# Side-chain recognition between a nanobody and thioredoxin

The target is thioredoxin from *Roseiconus lacunae*.

Target sequence: MKEIGESDFQSVVLDSEGVVLVDFWATWCGPCQRQGPVIDELSTEMGKQFVFAKVDIDQHPNLAYEYGIEALPTLMVFKGGKAVEQLVGMHDADQLRKSLESAAAE

Starting nanobody, numbered sequentially like the target: QVKLEESGGGSVQTGGSLRLTCAASGRTDGLGVMGWFRQAPGKEREFVSGIDWDGDPTGYADSVKGRFTISRDNAKNTVDLQMNSLKPEDTAIYYCAAIIIRYGENAIRFTYYWGQGTQVTVSS

The structures and effects on binding described here are a prediction model's estimates, and none has been measured.

## 1. R109E + T111V

The starting nanobody is the first reference. In its CDR3 loop, Arg109 rests against the target's Ala71, while Thr111 makes no lasting contact. The variant ranks worse and has no reliable bound pose. A new carboxylate near the target's Glu70 may be repelled, though either mutation could be responsible.

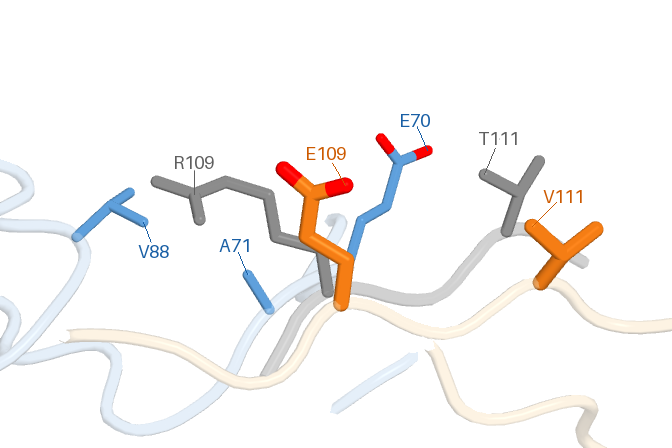
R109E + T111V beside target Glu70, Ala71 and Val88, with old side chains in gray, new ones in orange and target residues in blue. Here and below, any dashes link polar atoms that lie close in one sampled model; the description keeps to bonds found in a majority of the models.

## 2. G104S

Gly104 of CDR3 only grazes the target's Pro31. Serine here is expected to reduce affinity, and the model cannot place the nanobody with confidence. So slight an original contact does not explain the loss.

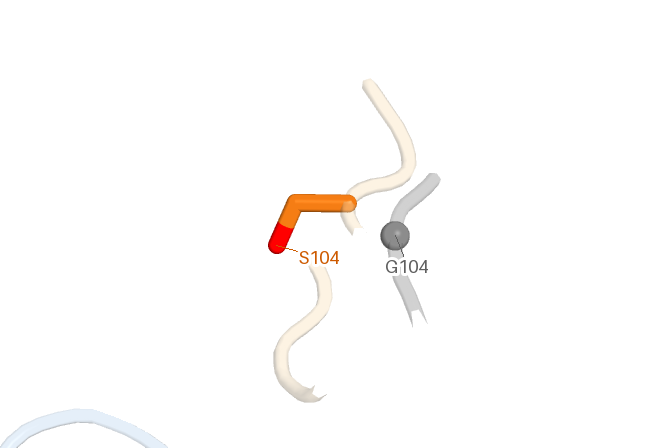
G104S, with no target residue near enough to be drawn.

## 3. R109N + F110K

Arg109 touches the target's Ala71. Its neighbor Phe110 lies against target Ile57, Ile69, Glu70, Ala71 and Leu72, and forms a backbone hydrogen bond with Glu70. The variant is inferior by the score, with no dependable pose. Placing a charged lysine in this largely nonpolar patch is a plausible cause, although Asn109 may contribute.

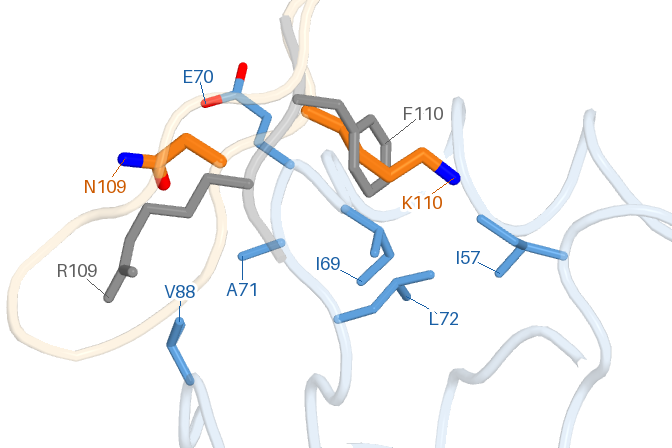
R109N + F110K laid onto the reference pose, with target Ile57, Ile69, Glu70, Ala71, Leu72 and Val88.

## 4. N106E + A107D

Asn106 of CDR3 contacts the target's Gly89 and Met90 and hydrogen-bonds to the Met90 backbone. Ala107 brushes target Pro31, Leu72 and Gly89. This variant is expected to be a weaker binder, and its placement is uncertain. Two carboxylates probably lose water here without finding compensating partners, and glutamate lacks asparagine's side-chain hydrogen-bond donor.

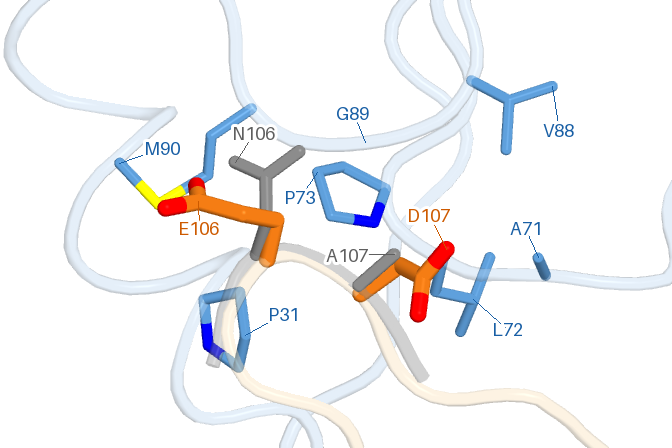
N106E + A107D near target Pro31, Ala71, Leu72, Pro73, Val88, Gly89 and Met90.

## 5. I108L + Y112F

Ile108 of CDR3 covers the target's Trp28, Cys29 and Pro31, and its backbone pairs with that of Leu72. Tyr112 just reaches target Ile69. The pair ranks worse and yields no convincing complex. Both mutations are conservative, and the original contacts do not reveal which matters.

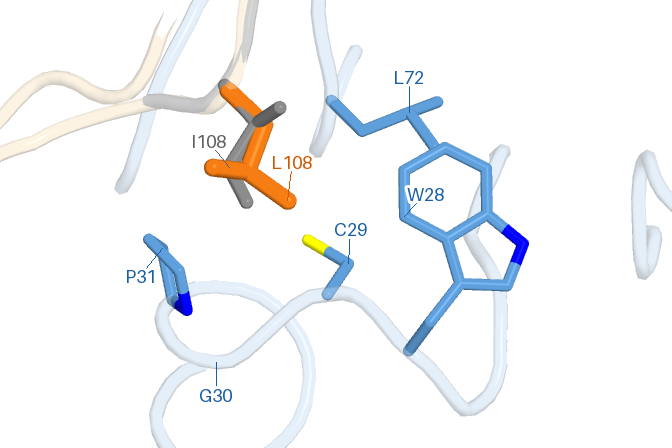
I108L against target Trp28, Cys29, Gly30, Pro31 and Leu72.

## 6. G104A + I108L

Gly104 sits at the edge of the target's Pro31, and Ile108 spans target Trp28, Cys29 and Pro31. The variant ranks about level with the reference, which is retained.

Leu108 keeps that packing and the backbone bond to Leu72, while Ala104 has no steady partner. The nanobody's Glu105 loses a backbone hydrogen bond to target Arg34, and Arg109 leaves Ala71. Leucine can apparently serve at 108, casting suspicion on Y112F or the combination in variant 5. Since alanine is tolerated at 104, simple crowding is an unlikely explanation for serine's effect.

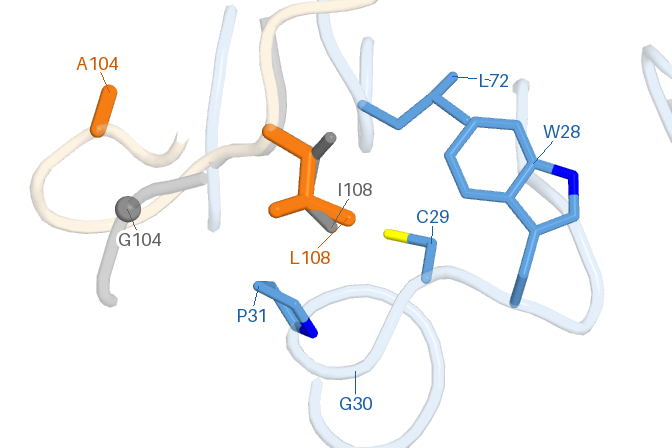
G104A + I108L near target Trp28, Cys29, Gly30, Pro31 and Leu72.

## 7. F110K

Phe110, which fills the patch around the target's Ile57, Ile69 and Leu72, now changes alone. Lysine is expected to reduce affinity, and no trustworthy pose emerges. This mutation is therefore damaging without R109N, probably because a flexible, charged chain replaces the ring poorly.

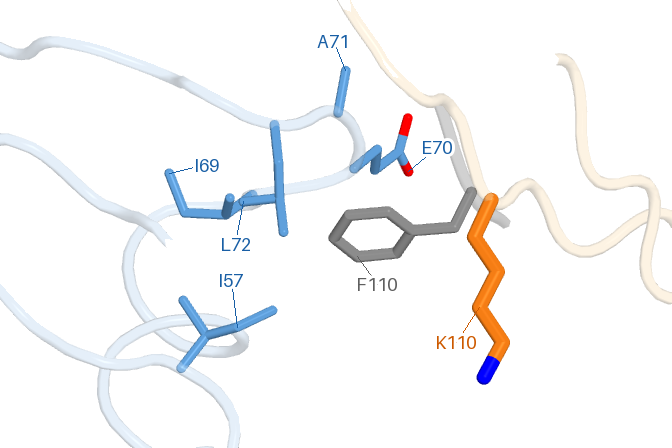
F110K among target Ile57, Ile69, Glu70, Ala71 and Leu72.

## 8. F110L

Here the Phe110 ring, set against target Ile57 and the Ile69–Leu72 stretch, gives way to an aliphatic side chain. The variant ranks worse, again without a reliable pose. Hydrophobicity alone seems insufficient: the patch probably needs the size and flat face of phenylalanine.

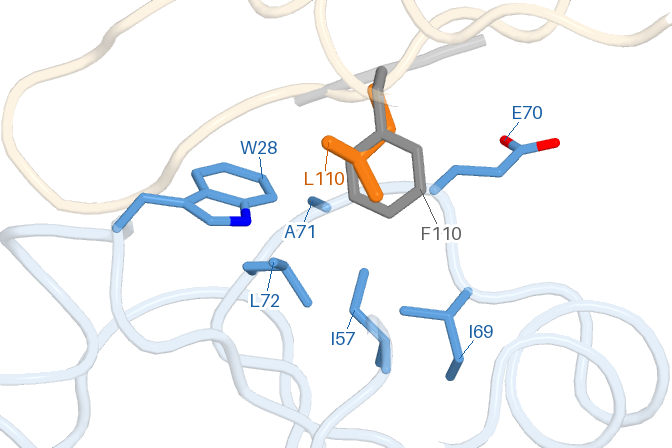
F110L with target Trp28, Ile57, Ile69, Glu70, Ala71 and Leu72.

## 9. A107V

Ala107 makes only glancing contact with the target's Pro31, Leu72 and Gly89. Valine is expected to enhance affinity, and this variant becomes the reference.

Val107 presses against Gly89, where the absence of a side chain likely leaves room for extra nonpolar bulk. Elsewhere, the nanobody's Thr58 meets target Asp58, and its Ile99 meets Trp28. Asn106 trades its Gly89 and Met90 packing, and one hydrogen bond to Met90, for a bond to target Arg34. These shifts may share in the gain.

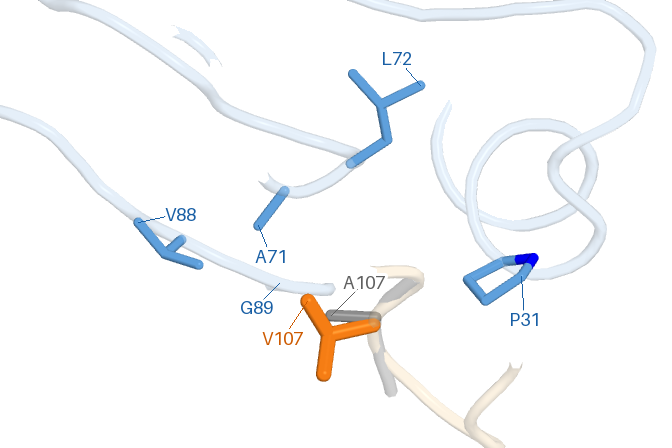
A107V near target Pro31, Ala71, Leu72, Val88 and Gly89.

## 10. V107L + F110N

Val107 rests on the target's Gly89, and Phe110 now reaches Trp28 as well as its earlier partners. The variant is far inferior by the score and cannot be placed reliably. Given variants 7 and 8, losing the ring is the likely cause, so little can be concluded about Leu107.

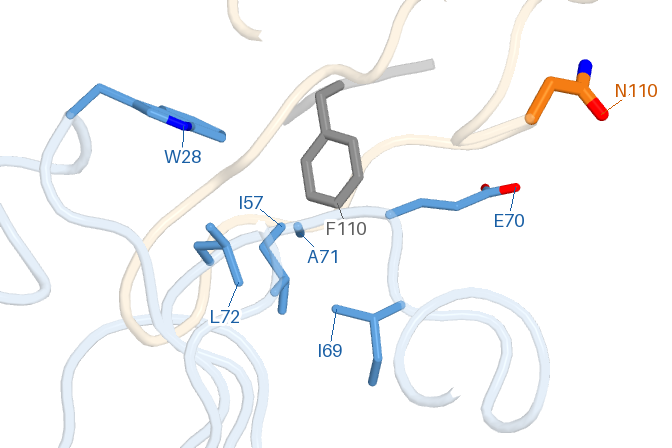
F110N laid onto the reference pose, with target Trp28, Ile57, Ile69, Glu70, Ala71 and Leu72.

## 11. V107A + Y112R

Val107 contacts the target's Gly89, whereas Tyr112 has no steady partner. Predicted affinity is essentially unchanged, and the reference stands.

Ala107 only skims the target, but Arg112 forms a salt bridge with target Asp58 and lies against Pro61. The nanobody's Phe47 gains contact with target Gln59, and Asn106 loses its bond to Arg34. A gain at 112 may be offsetting a loss at 107.

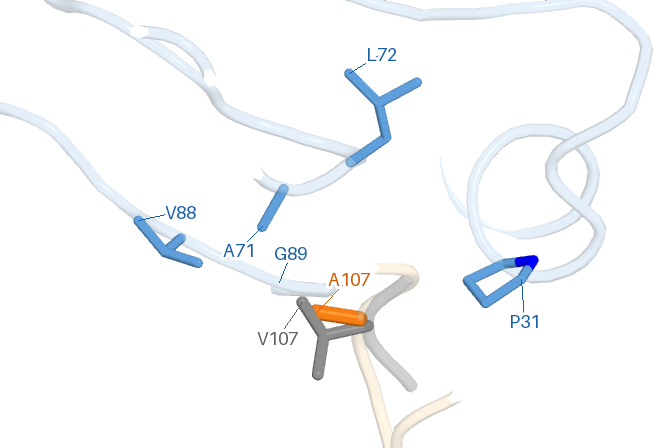
V107A near target Pro31, Ala71, Leu72, Val88 and Gly89.

## 12. G104S

Serine is tried again, now alongside Val107, with Gly104 still only brushing the target's Pro31. The variant ranks worse and lacks a credible pose. Contacts again offer no explanation, though serine might disturb the loop's conformation in a way that alanine does not.

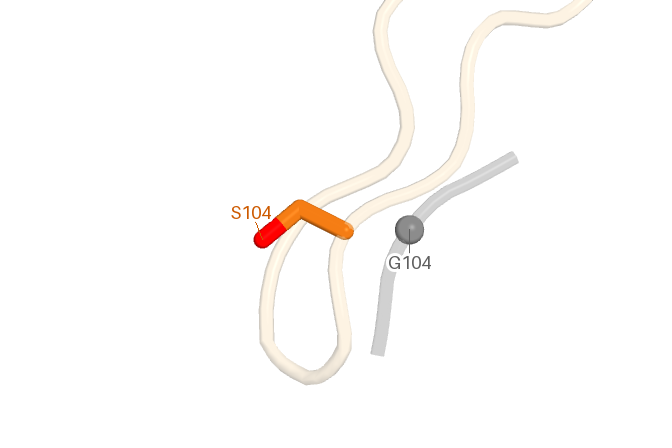
G104S, with no target residue close enough to show.

## 13. Y112R

Tyr112, which has no lasting contact with the target, is replaced while Val107 stays. The variant is expected to be a stronger binder and becomes the reference.

Arg112 only grazes target Pro61, and the salt bridge of variant 11 is absent, so direct contacts do not account for the improvement. Longer-range attraction to the acidic surface around target Asp58 is one possibility.

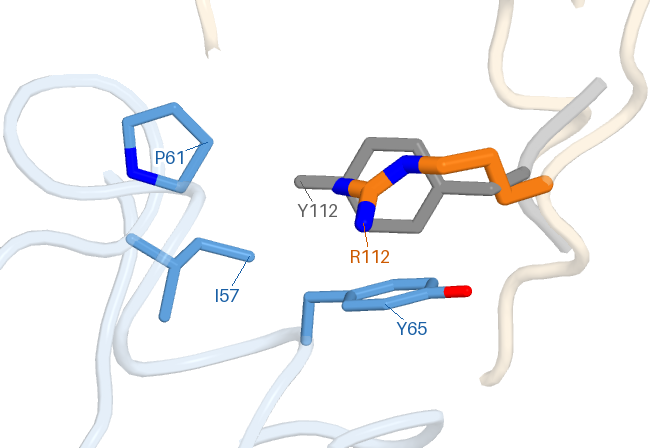
Y112R beside target Ile57, Pro61 and Tyr65.

## 14. R109N + F110E

Arg109 lightly touches the target's Glu70, Ala71 and Val88, while Phe110 occupies its nonpolar patch. The variant ranks far worse, with no secure pose. Glutamate probably both forfeits the ring's packing and brings negative charge close to target Glu70. The share due to Asn109 is unknown.

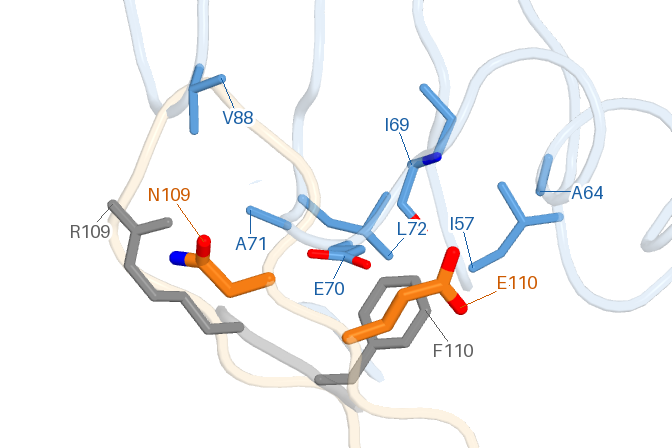
R109N + F110E laid onto the reference pose, with target Ile57, Ala64, Ile69, Glu70, Ala71, Leu72 and Val88.

## 15. G104N + F110G

Gly104 borders the target's Pro31, and Phe110 contacts Trp28, Ile57 and Ile69 through Leu72. Together the mutations are expected to reduce affinity greatly, and the pose becomes unreliable. Glycine would leave the patch empty and loosen the backbone that pairs with Glu70, although Asn104 may add to the loss.

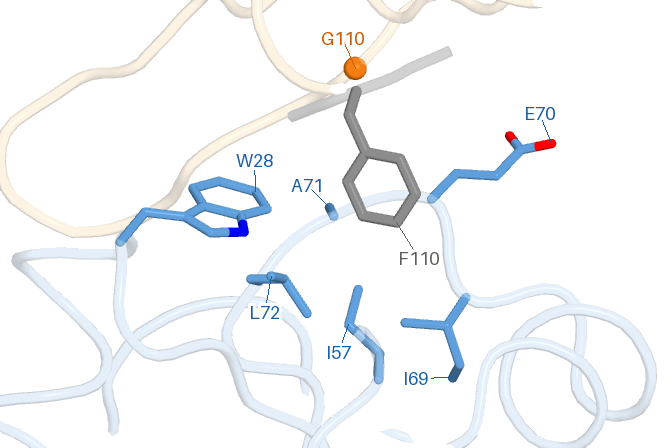
F110G with target Trp28, Ile57, Ile69, Glu70, Ala71 and Leu72.

## 16. V33P + V107P

Val33 of CDR1 is in marginal contact with the target's Trp28 and Asp58, and Val107 rests on Gly89. The variant is superior by the score and is carried forward as the reference.

Pro33 packs against Trp28, while Pro107 spreads across Ala71, Val88 and Gly89. Asn106 regains its Gly89 contact and a hydrogen bond to the Met90 backbone. The nanobody's Phe47 moves from target Pro61 to Gln59, and its Thr58 leaves target Asp58. Proline offers a compact nonpolar face and restrains the backbone, which could help at either site.

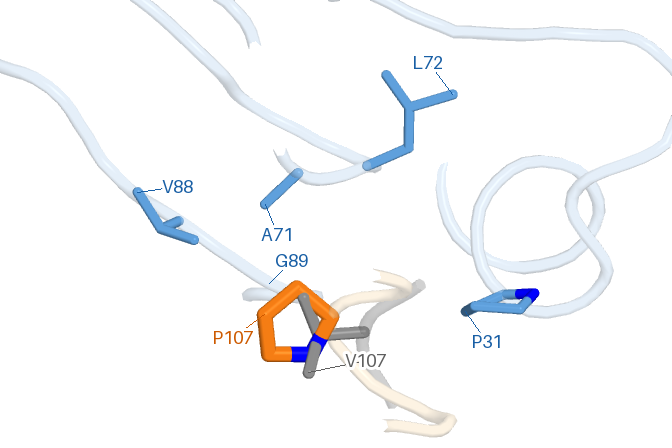
V107P near target Pro31, Ala71, Leu72, Val88 and Gly89.

## 17. Y103R + R109W

Tyr103 of CDR3 has no steady contact, and Arg109 only skims the target's Glu70 and Ala71. The variant ranks better and takes over as the reference.

Trp109 lies against both Glu70 and Ala71, Arg103 finds no regular partner, and Asn106 loses contact with Gly89. The broad indole ring is the more visible source of the gain, but Arg103 could act through charge or loop shape, and the two are not tested separately.

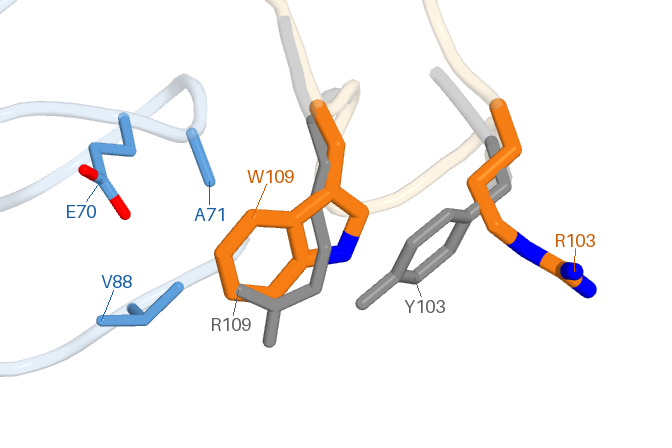
Y103R + R109W, with target Glu70, Ala71 and Val88.

## 18. P107V

Pro107, in contact with the target's Ala71, Val88 and Gly89, returns to valine. The reversion is expected to give a weaker binder, so proline stays.

Val107 packs only against Gly89, and Trp109 loses Glu70. Asn106 leaves target Pro31 and rearranges its hydrogen bonds between Met90 and Arg34. This single mutation shows that proline itself contributes to the ranking, probably by covering more surface and positioning its neighbors.

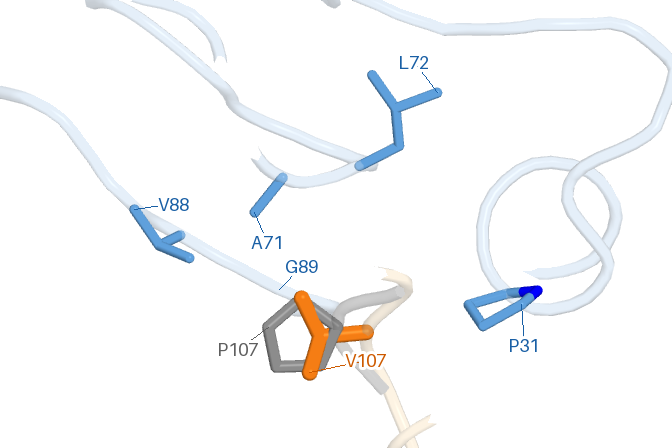
P107V near target Pro31, Ala71, Leu72, Val88 and Gly89.

## 19. I99T

Ile99, at the start of CDR3, lies against the target's Trp28. Threonine is inferior by the score, and the reference is kept. Thr99 still touches Trp28 and Asn106 regains Gly89, but Arg112 loses its packing against target Pro61. A smaller, more polar side chain probably complements the indole less well.

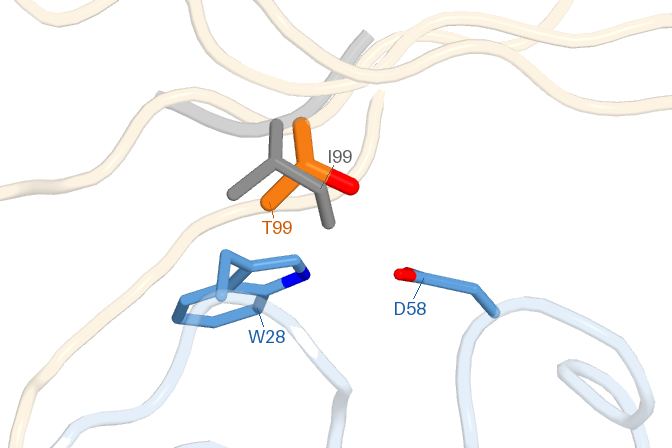
I99T beside target Trp28 and Asp58.

## What this target asks of a binder

The best design overall is variant 17, which carries V33P + Y103R + A107P + R109W + Y112R. It ranks far better than the start, and its interface is predicted with confidence.

Final sequence: QVKLEESGGGSVQTGGSLRLTCAASGRTDGLGPMGWFRQAPGKEREFVSGIDWDGDPTGYADSVKGRFTISRDNAKNTVDLQMNSLKPEDTAIYYCAAIIIRRGENPIWFTRYWGQGTQVTVSS

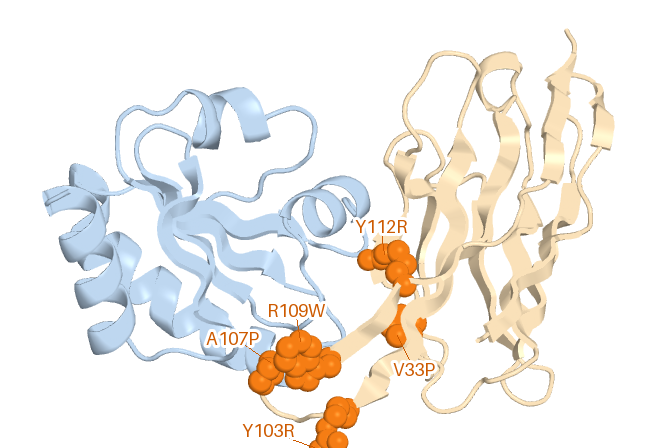
The final complex, with the target in pale blue, the nanobody in pale orange and side chains that differ from the start as orange spheres.

The predictions favor a CDR3 that lies along the target's Ile69–Leu72 loop, with backbone hydrogen bonds from Ile108 to target Leu72 and from Phe110 to target Glu70. Phe110 appears to be the anchor, since every replacement tried ranks worse, even leucine. Position 108 suits a branched hydrophobic side chain against target Cys29 and Pro31. At 107, proline is preferred to valine and valine to alanine. Asn106 bonds to the target's Met90 backbone, and Trp109 covers Glu70 and Ala71, though its benefit is seen only together with Arg103.

Around this core, the models favor nonpolar cover for the target's Trp28, supplied by Pro33, Ile99 and Ile101. Arginine is preferred at 112, where in the final model it forms a salt bridge with target Asp58, hydrogen-bonds to the Ile57 backbone and packs against Ile57 and Pro61. The framework's Phe37 and Trp114 also meet target Pro61, and Phe47 meets Gln59.

The predictions argue against smaller or polar residues at 110, serine at 104 and threonine at 99. They also disfavor acidic residues at 106, 107 and 109, although these are tested only within double mutants.